Side-chain replacements in a minibinder against a nitroreductase family oxidoreductase

The target is a deazaflavin-dependent oxidoreductase of the nitroreductase family, from Actinomycetes.

Target sequence: MPVDATVRAAVEITRAATTAQRTVDITTTGRRTGLARRIEIFFYRVRGEIYLCSGTVPSPSWYVNLLAHPEFTFHLKHGVRADLRATATPVTDEAQRREVLTEIVADLNQPSNPGHLVQPISVADWLNCRLVRITFVD

Starting binder, 77 residues: GALAIPQLNLRFYNDKGKPKLKALLSFIKDGKVKSVVFETKNPKDEEKAIEKAKEKAEKILEKEGLDPFLQTDVSDD

The two are predicted to dock like this:
């Protein structure tokens, strides 16, 4: 966990977080190229753990890159700016995946609509997503 | 399944020796998945090319009445 209290608070989002507060960049190492690849993505917090999720995208390059090289940089950029070293662990256990994805879908389906959805989504829509848990490295 | 959050997929490739960046923006409008394809010709700086593609995608989302938050991904050929 980050030592700086302001940075830690920005990572430890709640269900009250705005869309901007959920939006970060990550920089992964390209599996084929070895090149740094910086992309924009949402992150999610479920029961104190941090996750990235592909939603309905079946095999995003950021996921393939993390499988090959799990160390990456997590970039806070809205309100708080920080570059955090992190590692990714795929979530493969079916029961753990369903529990986490149920909470992610509930978070996005809130009346405040933090995911800017045009209609609610279901857990069934996301059961096959790529899901990784993030651990910050001090 | 349904596309919940707008997605910008970027692919660097060579077209007969000419480098290009192809962008595919996907989002839901009126209950349907809508896709917009555009290209950046001769990208000299990959980071700048990605930034320009993202800016264009955000403008497209704004014209569609959507907030300009999206998830991106970059692939290589």
């Amino acid at each position: 966990m980050p030592v700086d209290a302001t940075v830690r608070a920005a990572v430890e989002i709640t269900r009250a977080a705005t869309t901007a507060q959920r939006t970060v960049d990550i920089t992964t190492t390209g599996r084929r190229t070895g090149l740094a690849r910086r992309i924009e993505i949402f992150f999610y917090r479920v029961r104190g753990e941090i996750y990235l999720c592909s939603g309905t995208v079946p095999s995003p390059s950021w996921y393939v890159n993390l499988l090959a090289h799990p160390e990456f940089t997590f970039h806070l950029k809205h309100g708080v700016r920080a570059d955090l070293r992190a590692t990714a662990t795929p979530v493969t256990d079916e029961a753990q995946r369903r529990e986490v994805l149920t909470e992610i879908v509930a978070d996005l389906n809130q009346p405040s609509n933090p995911g800017h959805l045009v209609q609610p989504i279901s857990v069934a829509d996301w059961l096959n997503c790529r899901l990784v848990r993030i651990t910050f490295v001090d | 399944g349904a596309l919940a959050i707008p997605q910008l997929n970027l692919r660097f490739y060579n077209d007969k020796g000419k480098p290009k960046l192809k962008a595919l923006l996907s989002f839901i409008k009126d209950g349907k998945v809508k896709s917009v394809v555009f290209e950046t010709k001769n990208p000299k700086d990959e980071e700048k090319a990605i930034e320009k593609a993202k800016e264009k995608a955000e403008k497209i989302l704004e014209k569609e009445g959507l907030d300009p938050f999206l998830q991106t991904d970059v692939s290589d050929d």

The site centres on a target strand that includes R37, I39, E40, I41 and F42. Around it lie helical residues T19, S61 and W62, and loops bearing R31 to T33, T56 and V57, and G115 to I121. The starting binder lays its fourth strand along the target strand and reaches the surrounding surface with its loops, its helix and other strands.

All structures and binding changes described here are computed predictions, not experimental observations. Each variant is compared with the parent, the best design up to that point. Residues belong to the binder unless identified as the target's.

Variant 1. I28->T sharply decreases predicted affinity. In the parent, I28 on the second strand rests against target V118. Threonine is smaller and more polar and may weaken this hydrophobic contact, but the model cannot place the variant reliably, so the cause is uncertain. The starting design remains the parent.

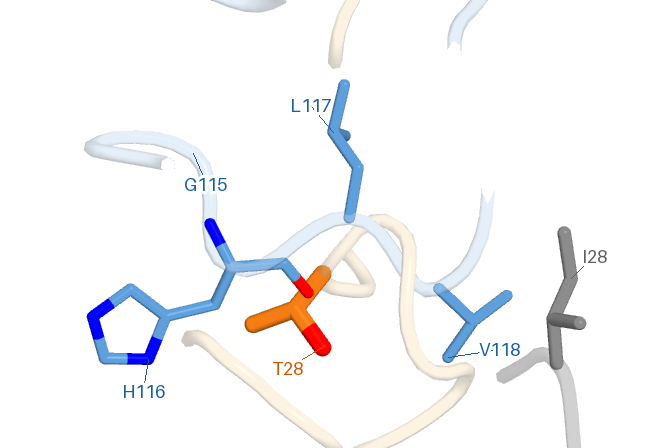
I28->T overlaid on the parent's pose near target H116, L117 and V118, with the old side chain gray, the new one orange and target residues blue. These views use one predicted model apiece and draw its polar contacts as dashes; the text counts only contacts that most of the models share.

Variant 2. With E46->F, predicted affinity is essentially unchanged. E46, in the helix, forms a salt bridge with target R37, whereas phenylalanine finds no lasting partner. F12 also loses contact with that arginine, and Q71 gains a hydrogen bond to the backbone of target C53. The salt bridge appears dispensable or compensated. The replacement is not kept.

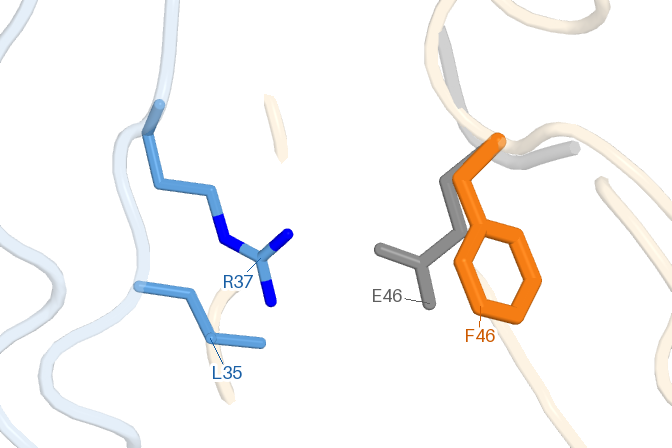
E46->F beside target L35 and R37.

Variant 3. Q71->L produces a large decrease in predicted affinity and is discarded. Q71, on the fourth strand, lies against target I41. Leucine might seem a natural partner for isoleucine, yet no dependable binding pose emerges. The glutamine's shape or its hydrogen-bonding amide may matter more here than hydrophobicity.

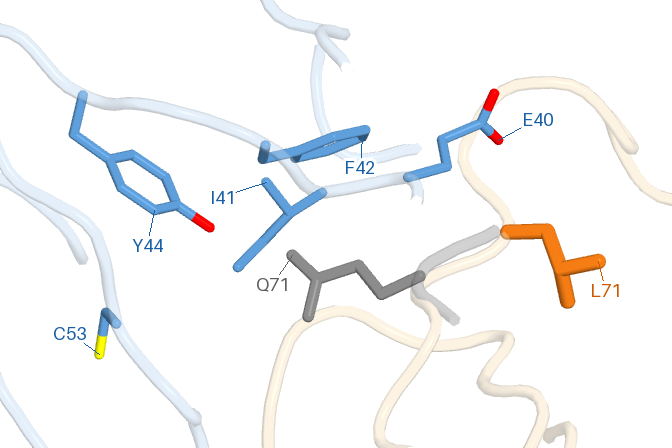
Q71->L overlaid on the parent's pose, with target E40, I41, F42, Y44 and C53.

Variant 4. Predicted affinity decreases with T72->W. The parent's T72 pairs backbone to backbone with target E40 and makes a further hydrogen bond to that residue's main chain. Tryptophan preserves the pairing and spreads over target R38, I39 and E40, but the further bond is lost, as is the salt bridge from K54 to target E40. The added surface apparently does not repay these polar losses, and T72 stays.

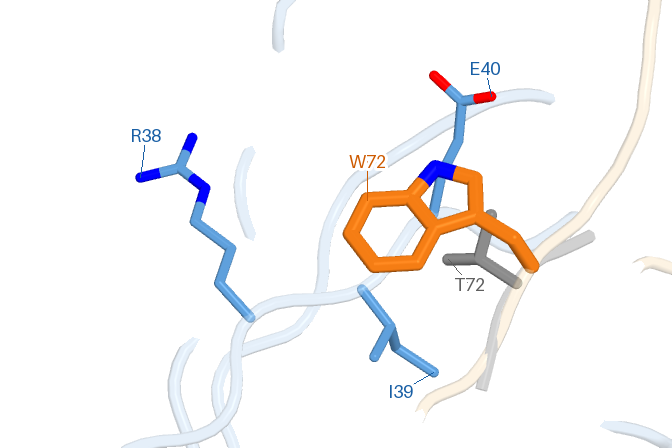
T72->W alongside target R38, I39 and E40.

Variant 5. E46->N leaves predicted affinity about the same. The neutral asparagine only grazes target R37, and Q71 again gains a hydrogen bond to the backbone of target C53. Two very different side chains now give up the salt bridge at no evident cost, suggesting that it contributes little. The parent is retained.

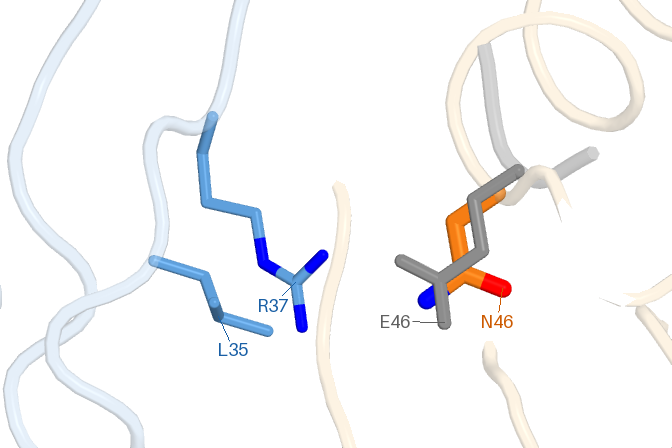
E46->N near target L35 and R37.

Variant 6. S35->T increases predicted affinity. Neither serine nor threonine at this third-strand position maintains contact with the target, so the contacts do not explain the gain. Threonine is beta-branched and generally favors strands, and it may steady the binder's own sheet. This variant becomes the parent.

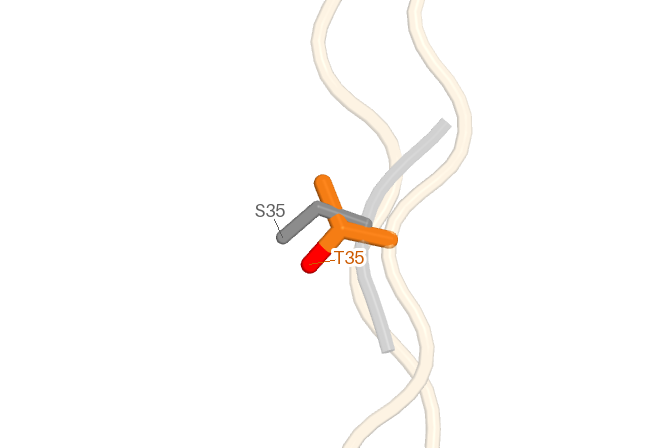
S35->T, with no target residue near enough to be drawn.

Variant 7. F69->I gives an increase in predicted affinity and is carried forward. In the loop before the fourth strand, F69 lies against target T19, A20 and T23. Isoleucine keeps the contact with target T19 and exchanges the others for target F42 and H116. Elsewhere, Q71 gains contact with target F42, D76 adds hydrogen bonds to the backbone of target R32 and T33, and E58 no longer sits close to the like-charged target E40. F12 and I28 lose their hold on target R37 and V118, respectively. The smaller, branched side chain may let the whole strand seat more closely.

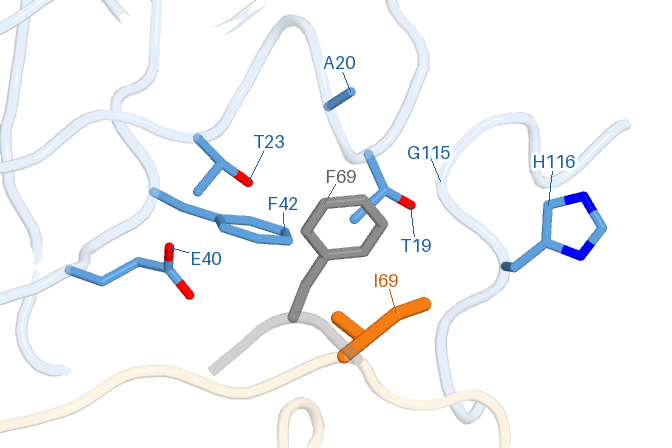
F69->I among target T19, A20, T23, F42 and H116.

Variant 8. For A2->L/L3->A/F12->A, predicted affinity decreases steeply. In the N-terminal loop, the backbone of A2 hydrogen-bonds to target T56, whereas L2 lacks this bond and merely brushes target D125. A3 settles against target T56 and W126, where L3 had only a glancing contact with the former. On the first strand, F12 grazes target R37 and A12 does not engage it. A shifted loop or weakened internal packing could be responsible, but the replacements cannot be judged separately. None is kept.

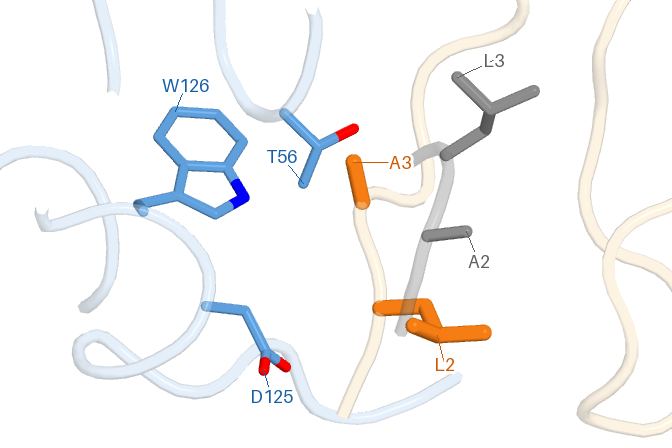
A2->L/L3->A near target T56, D125 and W126.

Variant 9. Q71->Y markedly decreases predicted affinity. In this parent, Q71 contacts target I41 and F42 and hydrogen-bonds to the latter's backbone. Tyrosine retains only the contact with target I41, while Q7, I69 and D76 lose contacts with target V57, F42 and G30, respectively. Together with the leucine result, this suggests a need for a slender side chain with a polar amide. Q71 is retained.

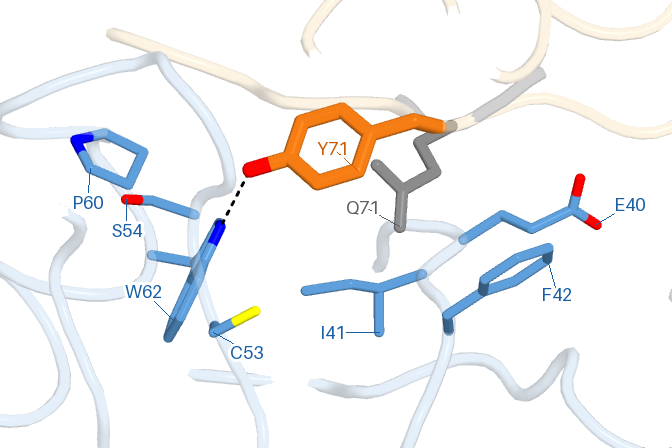
Q71->Y with target I41, F42, C53 and W62.

Variant 10. Predicted affinity increases with I28->T/K34->E/E58->K, which becomes the parent. T28 rests against target V118, which I28 had ceased to engage. A4 gains a backbone-to-backbone hydrogen bond with the same valine and D67 lies against target H116, although I69 loses target F42. Positions 34 (third strand) and 58 (helix) have no persistent target contact before or after, so any benefit from their charge reversals would presumably be indirect. No single replacement can be credited. I28->T alone was strongly unfavorable in the starting design, so its effect may depend on the rest of the sequence.

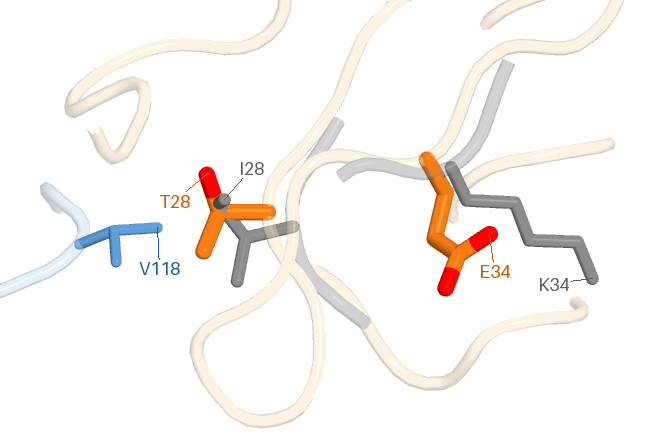
I28->T/K34->E, shown with target V118.

Variant 11. I69->T has no appreciable effect on predicted affinity. Isoleucine contacts target T19 and H116, whereas threonine contacts target T19 and F42, and D67 loses its hydrogen bond to target H116. Both side chains are beta-branched, so compact shape may count for more here than hydrophobicity. The parent keeps I69.

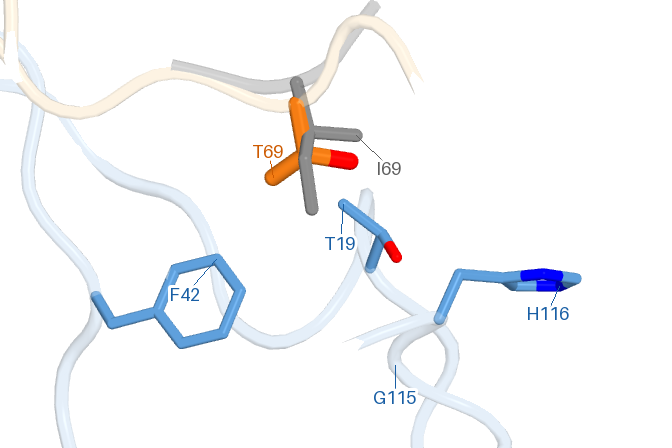
I69->T near target T19, F42 and H116.

Variant 12. D76->A decreases predicted affinity. Near the C terminus, D76 nestles against target G30 and T33, hydrogen-bonds to the backbone of target R31, R32 and T33 and to the T33 side chain, and forms a salt bridge with target R37. Of this network, alanine retains only a bond from its own backbone to target R32. A target loop lined with hydrogen-bond donors beside an arginine is well suited to a carboxylate, which probably explains the loss. D76 stays.

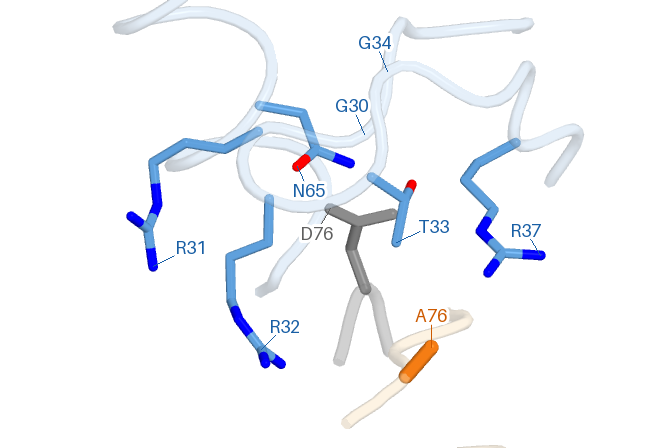
D76->A at the target loop from G30 to G34, with target R37 and N65.

Variant 13. A large decrease in predicted affinity follows L70->E. Both side chains at this loop position make only marginal contact with target E40. However, K54 loses its salt bridge to that glutamate, and A2 and I5 lose their interactions with target T56 and L117. The new charge may repel target E40, or the leucine may be needed to support the binder's structure. The variant is discarded.

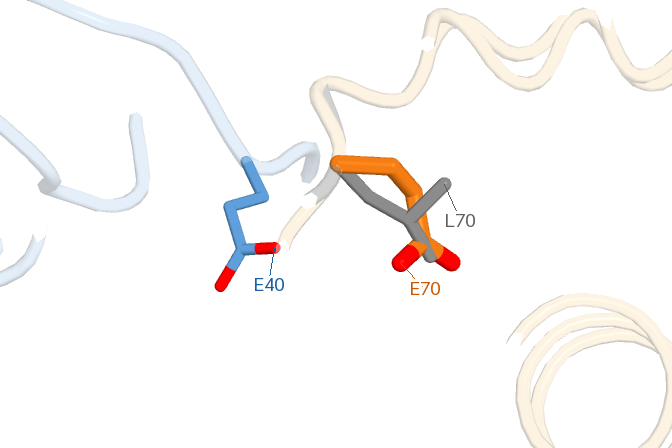
L70->E near target E40.

Variant 14. With Q7->M, predicted affinity decreases. Q7, on the first strand, lies against target V57, but methionine fails to sustain that contact despite being more hydrophobic. Hydrogen bonds from A2 to target T56 and from D76 to target R32 also disappear. Glutamine may help position this part of the binder, although the contacts do not show how. Q7 is retained.

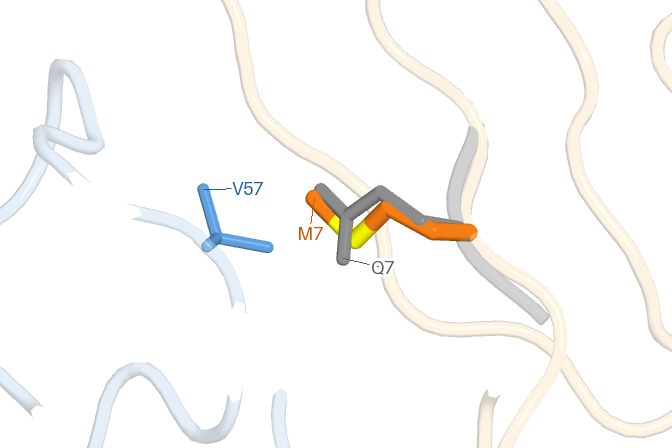
Q7->M beside target V57.

Variant 15. Predicted affinity stays about level with L3->I. The leucine skims target T56, V57 and V118, and isoleucine skims only the last, consistent with a peripheral position that accepts either isomer. The bond from A2 to target T56 is lost here too, so its loss alone is unlikely to explain the decreases in other variants. The parent is unchanged.

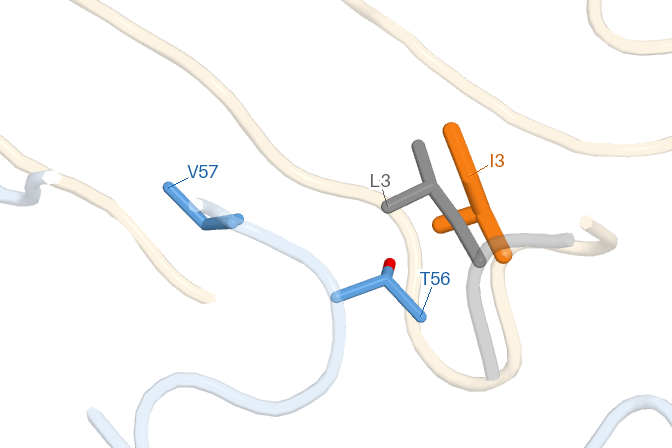
L3->I near target T56 and V57.

Variant 16. L70->A strongly decreases predicted affinity and is not kept. Alanine, like leucine, only grazes target E40, yet the K54 salt bridge to that residue is again lost, along with the contact between V74 and target I39. Because alanine is uncharged, repulsion cannot account for both results at position 70. More probably, leucine's hydrophobic bulk holds the binder's helix and fourth strand in their binding arrangement.

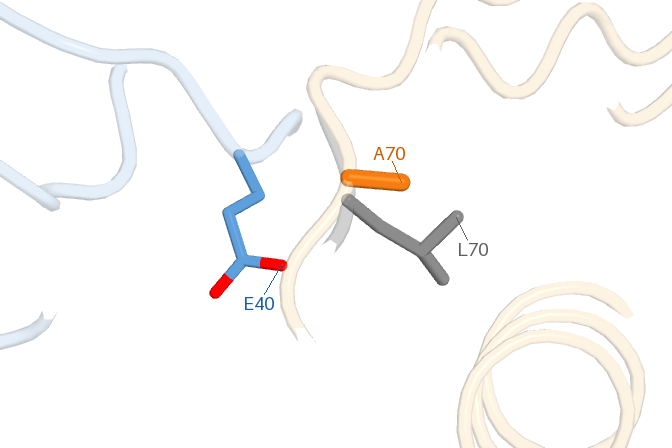
L70->A near target E40.

Variant 17. A4->Q/D73->S/D76->V brings a severe decrease in predicted affinity. In the parent, A4 pairs with the backbone of target V118 and touches target I121, D73 hydrogen-bonds to the backbone of target S61 and W62, and D76 anchors the loop around target R32. The variant yields no trustworthy pose, so its contacts cannot be read. Removing both carboxylates is a plausible cause, and glutamine may crowd position 4, but their shares are unresolved. All three replacements are dropped.

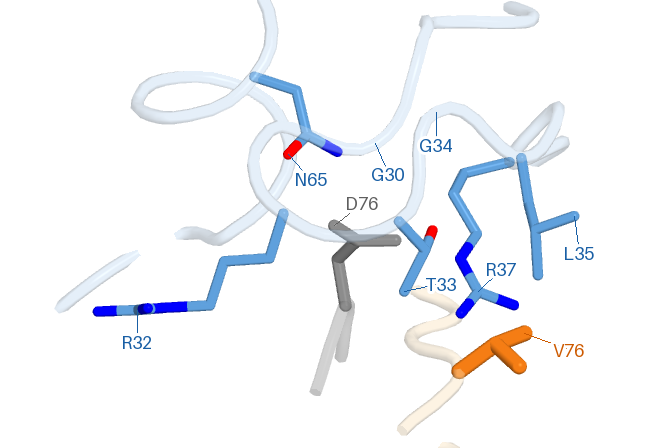
D76->V overlaid on the parent's pose, with target G30, R32, T33 and R37.

Variant 18. D73->N sharply decreases predicted affinity. Though nearly the same size as aspartate, asparagine loses the hydrogen bonds to the backbone of target S61 and W62 and rests against target P60 instead. A2, A4 and I5 also lose interactions with target T56, V118 and L117, and a new salt bridge from K58 to target E40 does not compensate. Exposed backbone NH groups at the start of a helix favor a negatively charged acceptor, which probably explains the preference for aspartate. D73 stays.

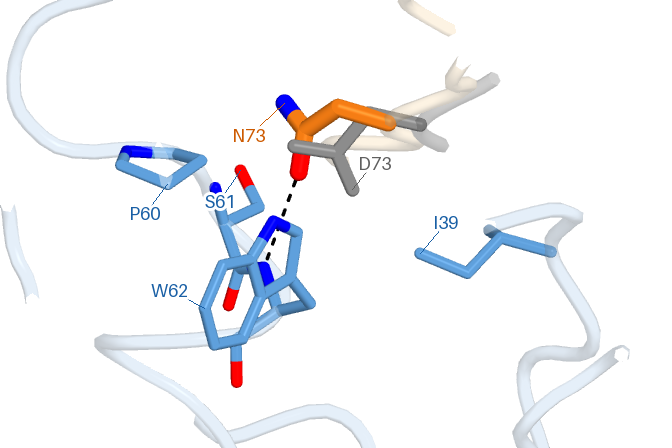
D73->N with target I39, P60, S61 and W62.

The best design overall is variant 10, which carries I28->T/K34->E/S35->T/E58->K/F69->I. Its predicted affinity is much higher than that of the starting design, and its interface is modelled with confidence.

Final binder: GALAIPQLNLRFYNDKGKPKLKALLSFTKDGKVETVVFETKNPKDEEKAIEKAKEKAKKILEKEGLDPILQTDVSDD

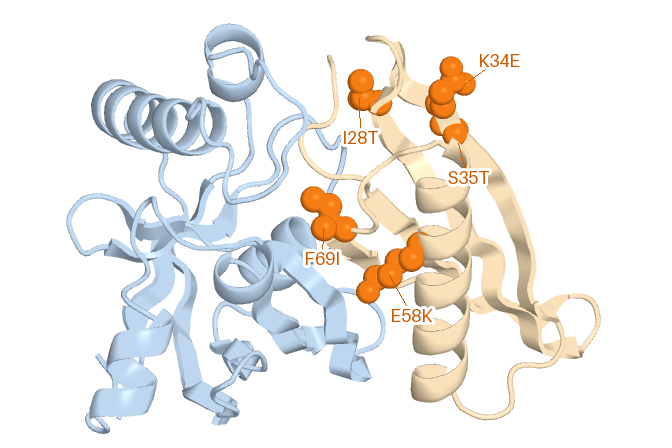
The final complex, with the target pale blue, the binder pale orange and side chains that differ from the start as orange spheres.

The predictions favor a binder that pairs a strand with the target backbone at E40 and anchors it through precisely placed polar groups. These are glutamine at 71 for the backbone of target F42, threonine at 72 for that of target E40, aspartate at 73 for target S61 and W62, and aspartate at 76 for the target's R31 to T33 loop and R37. Position 69 suits a compact, branched side chain against target T19. Leucine is favored at 70, probably for structural support, and glutamine at 7 against target V57. The modelled interface is completed by V74 on target R37 and I39, K54 opposite target E40, and A4, I5, T28 and D67 along the target's H116 to I121 loop, although the contributions of these side chains in the final design are not isolated.

The predictions disfavor leucine or aromatic bulk at 71, tryptophan at 72, neutralizing either anchoring aspartate, and shrinking or charging L70. Position 46 tolerates losing its salt bridge, and position 3 tolerates isoleucine. Positions away from the interface also deserve attention, since threonine is favored over serine at 35 without any lasting target contact.